The target was poly-beta-1,6-N-acetyl-D-glucosamine synthase.

Target sequence: METKDSYFISVIIPAYNEEKTVAEIIAKVAAVDLNKEIIVVNDGSTDSTLSVLEGIKDKYGLKIINLPENRGKGFAIRKGIQKSRGDIILTQDADLETDPSEYHKILEPILSGRTKIVFGSRFLGKINKMNKFNYIGNRLLTALANILYGIKITDEATVYKVFMRSVLDGIELKANRFELCPELVAKFAKRRYKIIEVPISFQGRSKNEGKKVRLRDGFAAIWTLLKYRFTE

Starting nanobody sequence: QLQLVESGGGLVQAGGSLRLSCTASGRTGRMGWFRQGPGKEREFVALILLRSGYTYYADSVKGRFTISRDNAKNTLYLQMNSLKSEDTAVYYCAAVAPSSSYGVEYDYWGKGTRVTVSS

The predicted pose of the binder on its target:
Amino acid sequence: METKDSYFISVIIPAYNEEKTVAEIIAKVAAVDLNKEIIVVNDGSTDSTLSVLEGIKDKYGLKIINLPENRGKGFAIRKGIQKSRGDIILTQDADLETDPSEYHKILEPILSGRTKIVFGSRFLGKINKMNKFNYIGNRLLTALANILYGIKITDEATVYKVFMRSVLDGIELKANRFELCPELVAKFAKRRYKIIEVPISFQGRSKNEGKKVRLRDGFAAIWTLLKYRFTE
Amino acid sequence: QLQLVESGGGLVQAGGSLRLSCTASGRTGRMGWFRQGPGKEREFVALILLRSGYTYYADSVKGRFTISRDNAKNTLYLQMNSLKSEDTAVYYCAAVAPSSSYGVEYDYWGKGTRVTVSS
């Protein structure tokens, strides 16, 4: 008798100017033995990112969503979710800072029925390198989220936000850029979803490898947490 | 309709071993073992993905318990080694419905089999 797992995972990979890393991270995602689809959203890249994606499309069975111009990471993720079929949504950055071999442990709380939402926490795990400004900023943002929403998380800005698609029923995601992270936290917390954190590894990039965090993105994140605390 | 029947529980001394079995009467989704100790909430023990065979374990049992499945017999197993008194519980077999809509809720539960570990 043939039996089937009762889950299907949509791995959503927003990509903007990641020509050097996108093929490697997709290979790592594909190597994880889970029932999944891989959706890459090319967010208006100006380098060879799209050419790299097209060259590996058939090898990994990718669904590529090509945006003609950069609309922001949040927009790219929302578009990927819209085109996905999975019961579980998993976001994966197109760089090598996080490790898809950890997917099994990140998914366990959902697969065991303990929660519908898992965050990978860099601060519960191993951090090889992280810009001190980003470290402090994330700790402050996390503290703000905890105070405003009465929750206890350690890594608000984590890449690995993994959740059941059904959690989005009745939620309209609006963020186009970095503020998607605080929007998700706010809307999950206001609806009293249980968030479980799982330790993950983080390998930071040097600033010469294209890392950029704008001060305005930090302020947008703060504003997003404040706005949704007092509105729907 | 779908029935899960556990067997193999009993009394065992600390350090001993037991093997639990769970036979399903029909097709299931993902299956796992849960347990409920005296005065405690039910907790996750182990699960196995049916297609890939990948296994997941609670930290408290990792390295001591092994979950496995025999597809031909439609039977789930839990080999419990190096048992400790805190492993004393009623052990439940559980399965997710084969529906594609939700992969979180374990809709089908056995009646449980008691494991008592004496010190």
């Amino acid at each position: 008798m043939e039996t089937k797992d009762s889950y299907f995972i949509s791995v959503i990979i927003p990509a903007y100017n990641e020509e050097k890393t996108v093929a490697e991270i997709i290979a790592k995602v594909a190597a994880v033995d889970l029932n999944k689809e891989i959706i890459v959203v090319n967010d208006g890249s100006t380098d060879s990112t799209l050419s790299v994606l097209e060259g590996i499309k058939d090898k990994y069975g990718l669904k590529i969503i090509n945006l003609p111009e950069n609309r922001g990471k949040g927009f790219a993720i929302r578009k990927g979710i819209q085109k996905s079929r999975g019961d579980i949504i998993l976001t994966q950055d197109a760089d090598l800072e996080t490790d898809p071999s950890e997917y099994h442990k990140i998914l366990e709380p959902i697969l065991s029925g303990r929660t519908k939402i898992v965050f990978g926490s860099r601060f519960l795990g191993k951090i090889n390198k992280m810009n001190k400004f980003n470290y402090i900023g994330n700790r402050l943002l996390t503290a703000l989220a905890n105070i405003l929403y009465g929750i206890k998380i350690t890594d608000e800005a984590t890449v690995y936000k993994v959740f059941m698609r059904s959690v989005l029923d009745g939620i309209e995601l609006k963020a186009n850029r970095f503020e998607l992270c605080p929007e998700l936290v706010a809307k999950f917390a206001k609806r009293r979803y249980k968030i479980i954190e799982v330790p993950i590894s983080f390998q930071g990039r040097s600033k010469n490898e294209g890392k950029k965090v704008r001060l305005r993105d930090g302020f947008a994140a703060i504003w997003t947490l404040l706005k949704y605390r007092f509105t729907e | 309709q779908l029935q899960l029947v556990e067997s193999g529980g009993g009394l065992v001394q600390a350090g001993g071993s037991l093997r639990l079995s769970c036979t399903a009467s029909g097709r299931t989704g993902r299956m796992g073992w849960f347990r409920q100790g005296p005065g405690k909430e039910r907790e996750f023990v182990a699960l196995i993905l049916l297609r890939s065979g990948y296994t997941y374990y609670a930290d408290s049992v990792k390295g001591r318990f092994t979950i496995s499945r025999d597809n031909a017999k439609n039977t789930l197993y839990l080999q419990m080694n190096s048992l400790k008194s805190e492993d004393t519980a009623v052990y439940y077999c559980a399965a997710v419905a084969p529906s594609s809509s939700y992969g979180v809720e374990y809709d089908y539960w056995g009646k449980g089999t008691r494991v008592t570990v004496s010190s």

Nothing was assayed; every structure and every effect on binding was a model's prediction.

## Variant 1: position 99

The starting nanobody, the first parent, received Ser99 to Asp. The serine only grazed target Ser6. The predicted affinity class was essentially unaltered, and the mutation was not kept. Asp99 made no persistent target contact, so the added charge probably had little to act on.

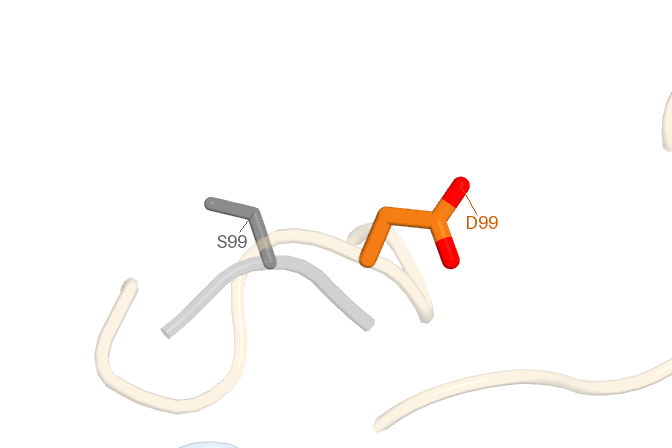
Binder Ser99 to Asp, with the old side chain gray and the new one orange; target residues, blue in close-ups, are too distant to appear here. In every panel, a dashed line is a polar contact in that particular model; the text goes by what most predictions agree on, which may be fewer bonds.

## Variant 2: positions 49 and 54

Binder Leu49 to Glu was paired with Tyr54 to Asn. The leucine had rested against target Tyr7, and the tyrosine against target His104. The modelled affinity trailed the parent's by a wide margin, and the pair was dropped. No reliable binding arrangement emerged. Polar replacements may have removed useful packing surface, although neither was tested alone.

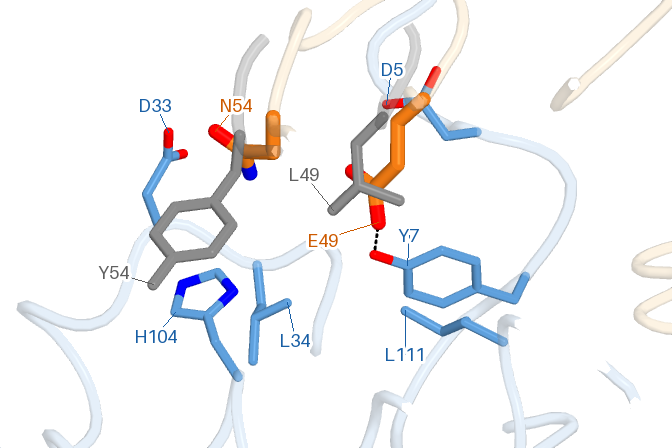
Binder Leu49 to Glu and Tyr54 to Asn, with target residues including Tyr7 and His104.

## Variant 3: position 104

Binder Val104 to Gly removed a side chain that lay against target Met164. This pushed predicted binding upward, and the variant became the parent. Gly104 only skimmed target Ile110 and Met164, but contacts appeared elsewhere. Binder Arg30 now lay against target Asp5 and hydrogen-bonded to the backbone of target Ser6, while the backbone of binder Pro98 also bonded to Ser6. Glycine's small size and flexibility may have let the binder settle against the target's N-terminal loop.

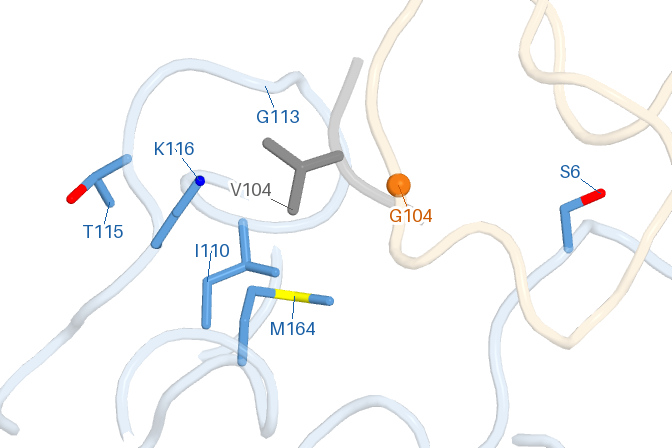
Binder Val104 to Gly, with target residues including Ser6, Ile110 and Met164.

## Variant 4: position 106

Binder Tyr106 to Trp replaced a residue that hydrogen-bonded to the backbone of target Leu111 and leaned on target Ser112 and Gly113. The variant was expected to bind far more weakly than the parent and was discarded. Trp106 merely brushed those residues, and binder Arg30 lost its packing against target Asp5 and Leu111 and its bond to Ser6. The larger ring, lacking tyrosine's hydroxyl, probably fitted poorly and unsettled nearby contacts.

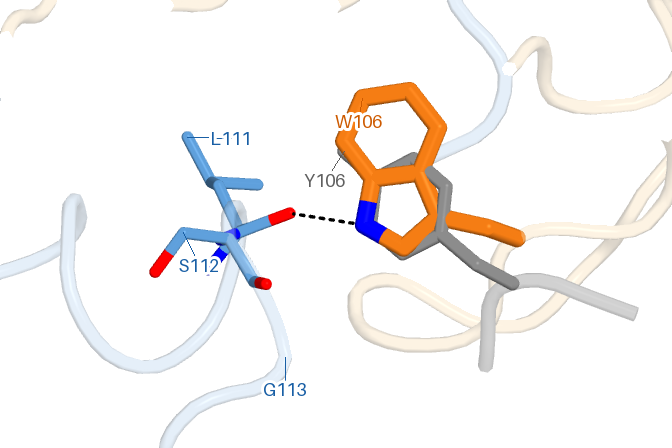
Binder Tyr106 to Trp beside target Leu111, Ser112 and Gly113.

## Variant 5: positions 52 and 101

Binder Ser52 to Thr and Ser101 to Tyr enlarged residues in marginal contact with target Asp33 and Asp87, respectively. The computed affinity class was severely compromised, and the parent stood. The complex could not be modelled with confidence. Added bulk was a possible cause, but such faint original contacts did not explain the loss.

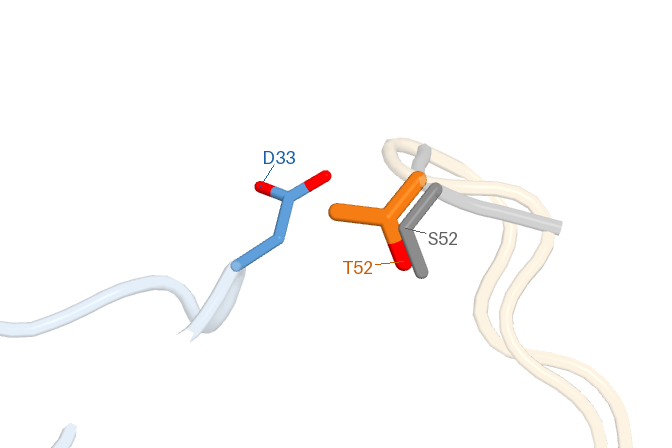
Binder Ser52 to Thr near target Asp33.

## Variant 6: positions 51, 54 and 105

The binder received Arg51 to Lys, Tyr54 to Leu and Glu105 to Asp. Arg51 had hydrogen-bonded to target Asn35 and, through its backbone, to target Asp5. Tyr54 had contacted target His104, and Glu105 had formed a salt bridge with target Lys116. Predicted affinity fell far short of the parent's, so none was retained. No dependable pose was found. Although charges were conserved, shorter side chains may have missed their partners, or the lost ring may have mattered.

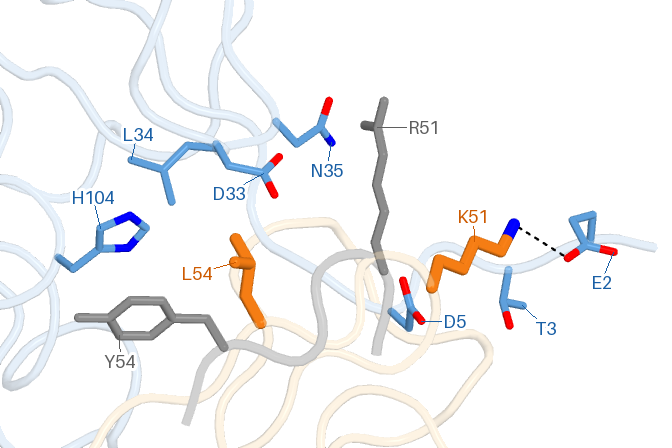
Binder Arg51 to Lys and Tyr54 to Leu, with target residues including Asp5, Asn35 and His104.

## Variant 7: positions 56, 101 and 106

Binder Tyr56 to Leu accompanied Ser101 to Gly and Tyr106 to Thr. Tyr56 had hydrogen-bonded to target His104 and packed against it, Glu108 and Leu111. Ser101 had grazed target Asp87, while Tyr106 had engaged target Leu111 through Gly113. Together the mutations drove modelled binding sharply downward and were rejected. The binder's placement became uncertain, plausibly because both tyrosines had combined broad packing with hydrogen bonding.

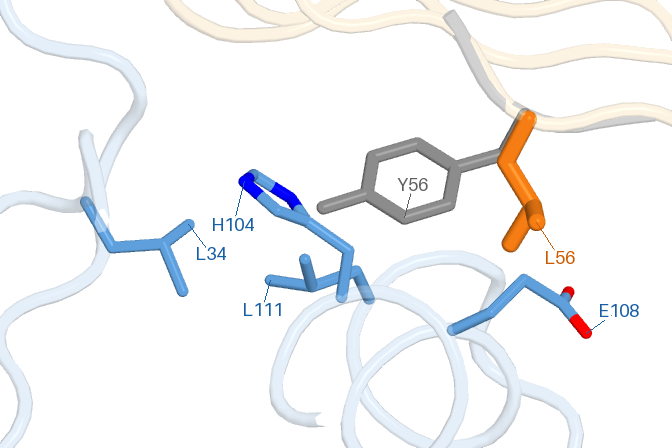
Binder Tyr56 to Leu, overlaid on the parent's pose, with target Leu34, His104, Glu108 and Leu111.

## Variant 8: position 99

Binder Ser99 to Asp was repeated in the Gly104 parent, where the serine still lightly touched target Ser6. Weaker binding than the parent's was predicted, and the mutation was set aside. Asp99 kept that faint contact, but binder Tyr106 no longer packed against target Gly113. Given the neutral result in variant 1, the effect was probably indirect and dependent on the surrounding loop.

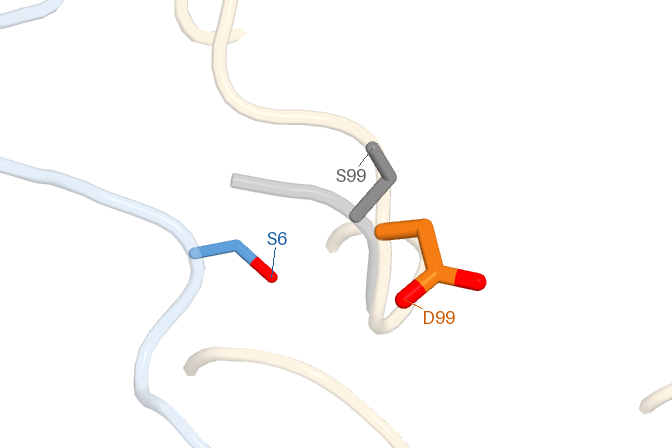
Binder Ser99 to Asp near target Ser6.

## Variant 9: positions 49 and 99

Binder Leu49 to Lys was combined with Ser99 to Leu. Leu49 had sat against target Asp5 and Tyr7, whereas Ser99 scarcely reached target Ser6. The predicted affinity class dropped steeply, leaving the parent in place. No credible complex resulted. As in variant 2, a charge at position 49 may have spoiled nonpolar packing, though the accompanying mutation could have contributed.

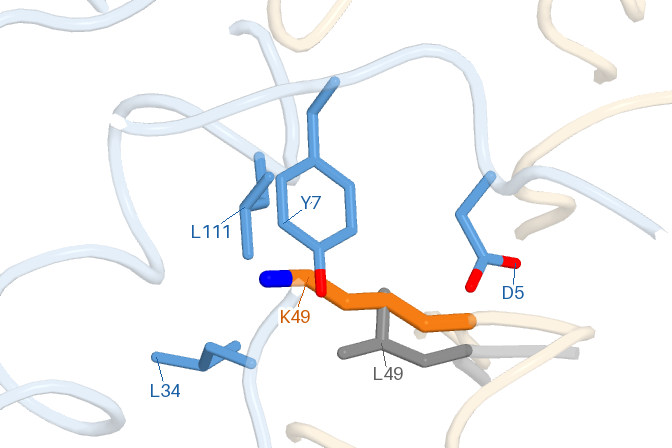
Binder Leu49 to Lys, overlaid on the parent's pose, with target Asp5, Tyr7, Leu34 and Leu111.

## Variant 10: position 106

Binder Tyr106 to Thr, made alone, replaced the residue bonded to the target's Leu111 backbone and resting on its Ser112 and Gly113. Computed affinity lagged far behind that of the parent, which was retained. The binder could not be placed reliably. Threonine also carries a hydroxyl, but was probably too short to reproduce either the bond or the ring's packing.

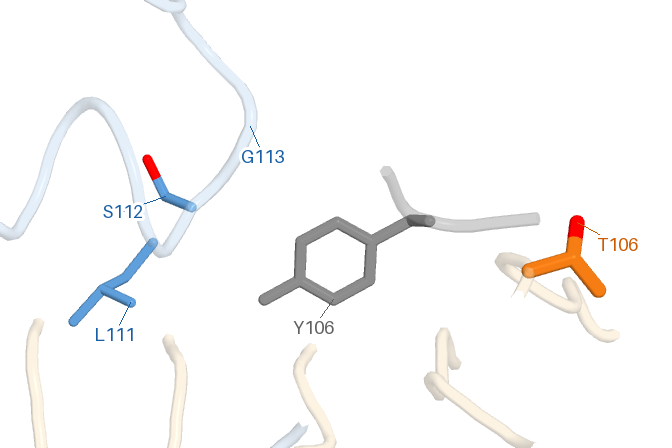
Binder Tyr106 to Thr, overlaid on the parent's pose, with target Leu111, Ser112 and Gly113.

## Variant 11: positions 52 and 98

Binder Ser52 to Ile was joined by Pro98 to Gly. Ser52 had brushed target Asp33, and the Pro98 backbone had hydrogen-bonded to target Ser6. The pair sent predicted binding far downward and was abandoned. The binding geometry remained unresolved. Crowding by a branched side chain at position 52 would also fit variant 5, but losing proline's rigidity was equally plausible.

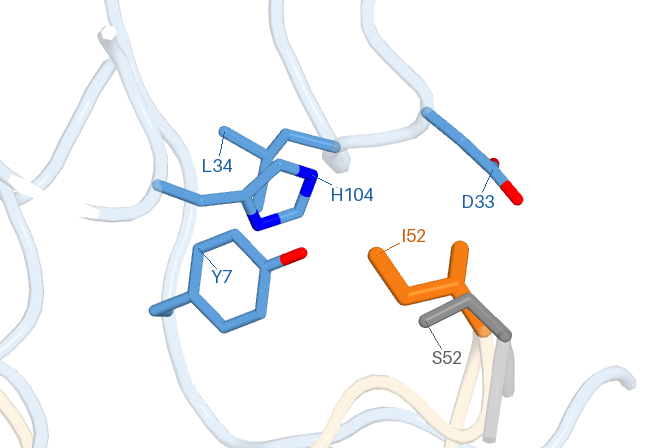
Binder Ser52 to Ile, overlaid on the parent's pose, with target Tyr7, Asp33, Leu34 and His104.

## Variant 12: positions 54 and 102

Binder Tyr54 to His was made with Tyr102 to Arg. Tyr54 had lain against target His104, while Tyr102 had no lasting target contact. The variant was expected to bind more strongly than the parent and replaced it. His54 preserved the His104 packing, suggesting that a smaller aromatic ring sufficed, and Arg102 found no stable target partner. These contacts did not explain the gain.

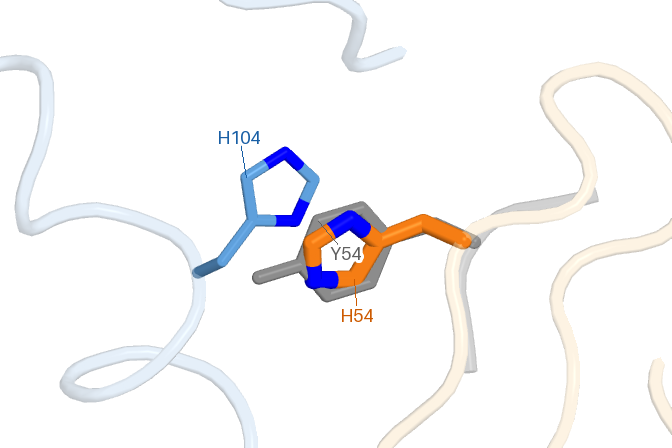
Binder Tyr54 to His beside target His104.

## Variant 13: positions 50, 54 and 99

The binder received Leu50 to Gln, His54 to Tyr and Ser99 to Asp. Leu50 had packed against target Asp5, and His54 against target His104; the backbones of Leu50 and Ser99 had hydrogen-bonded to target Asp5 and Ser6, respectively. The modelled affinity class improved, and all three mutations were carried forward. Gln50 kept the backbone bond and added a hydrogen bond and packing with target Thr3. Tyr54 still met His104, while Asp99 only grazed Ser6. Glutamine's amide may have suited this polar stretch, but its contribution was not isolated.

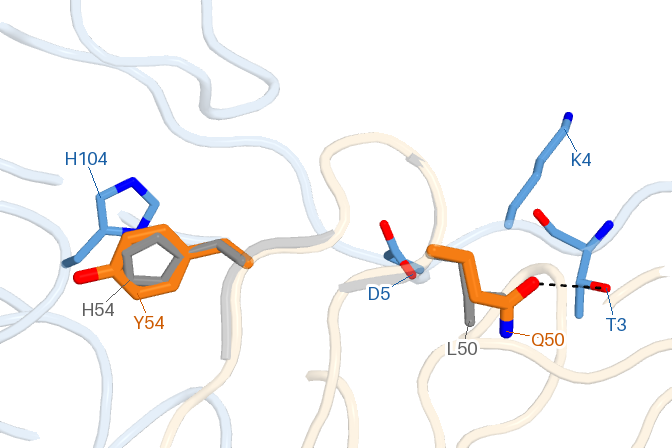
Binder Leu50 to Gln and His54 to Tyr, with target Thr3, Lys4, Asp5 and His104.

## Variant 14: position 106

Binder Tyr106 to Trp was tested in the new parent, where the tyrosine still bonded to the target's Leu111 backbone and covered its Ser112 and Gly113. Predicted affinity trailed the parent's substantially, and tyrosine was kept. Trp106 instead bonded to the backbone of Ser112 and packed against that residue alone, while binder Arg30 lost its packing against target Asp5. As in variant 4, the indole apparently could not reproduce tyrosine's fit.

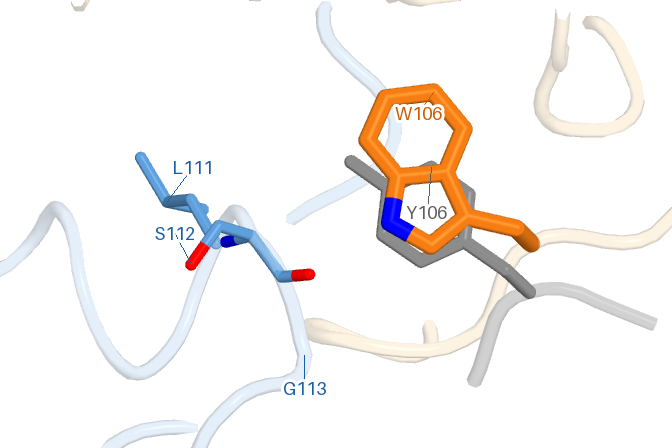
Binder Tyr106 to Trp with target Leu111, Ser112 and Gly113.

## Variant 15: positions 30, 56 and 96

Binder Arg30 to Leu was combined with Tyr56 to Asn and Val96 to Ile. Arg30 had hydrogen-bonded to the target backbone at Asp5, Ser6 and Leu111. Tyr56 had engaged target His104, Glu108 and Leu111, and Val96 had abutted target Ser6. The mutations pushed computed binding steeply downward and were not adopted. No trustworthy pose remained. Leucine's side chain cannot donate hydrogen bonds and asparagine lacks a ring, so either substitution might have been responsible, as might isoleucine's extra bulk.

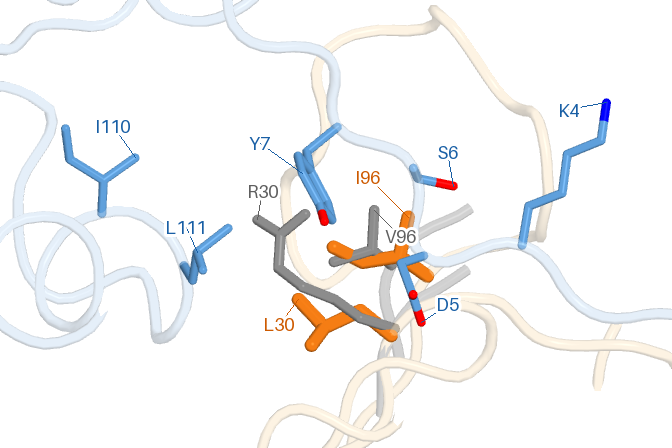
Binder Arg30 to Leu and Val96 to Ile, overlaid on the parent's pose, with target residues including Asp5, Ser6 and Leu111.

## What the predictions favored

Variant 13 ranked best overall, with predicted binding far above that of the starting nanobody. It carried Leu50 to Gln, Ser99 to Asp, Tyr102 to Arg and Val104 to Gly.

Final sequence: QLQLVESGGGLVQAGGSLRLSCTASGRTGRMGWFRQGPGKEREFVALILQRSGYTYYADSVKGRFTISRDNAKNTLYLQMNSLKSEDTAVYYCAAVAPDSSRGGEYDYWGKGTRVTVSS

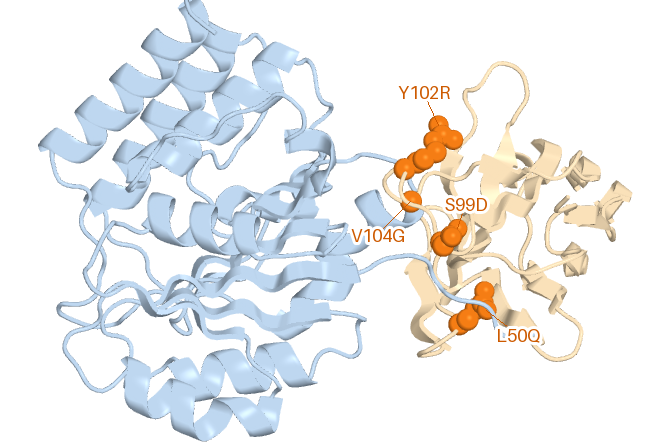
The final complex, with the target pale blue, the binder pale orange and side chains differing from the start as orange spheres.

The predictions favored a binder spanning the target's N-terminal loop and its largely helical surface from His104 to Ser112. Binder Arg30 linked these regions through hydrogen bonds to the target backbone, while binder Phe44, Leu47 and Tyr56 packed against the helical side. Single mutations most clearly supported tyrosine at binder position 106, over tryptophan or threonine, and glycine over valine at 104.

Combined mutations pointed more tentatively to a binder with nonpolar leucine at 49, glutamine at 50, a small residue at 52, an aromatic ring at 54, tyrosine at 56 and glutamate at 105 to reach target Lys116. Asp99 offered no predicted benefit alone. The models disfavored combinations that placed charge at 49 or branching at 52 or removed the rings at 54 or 56, and, most consistently, every tested replacement of Tyr106.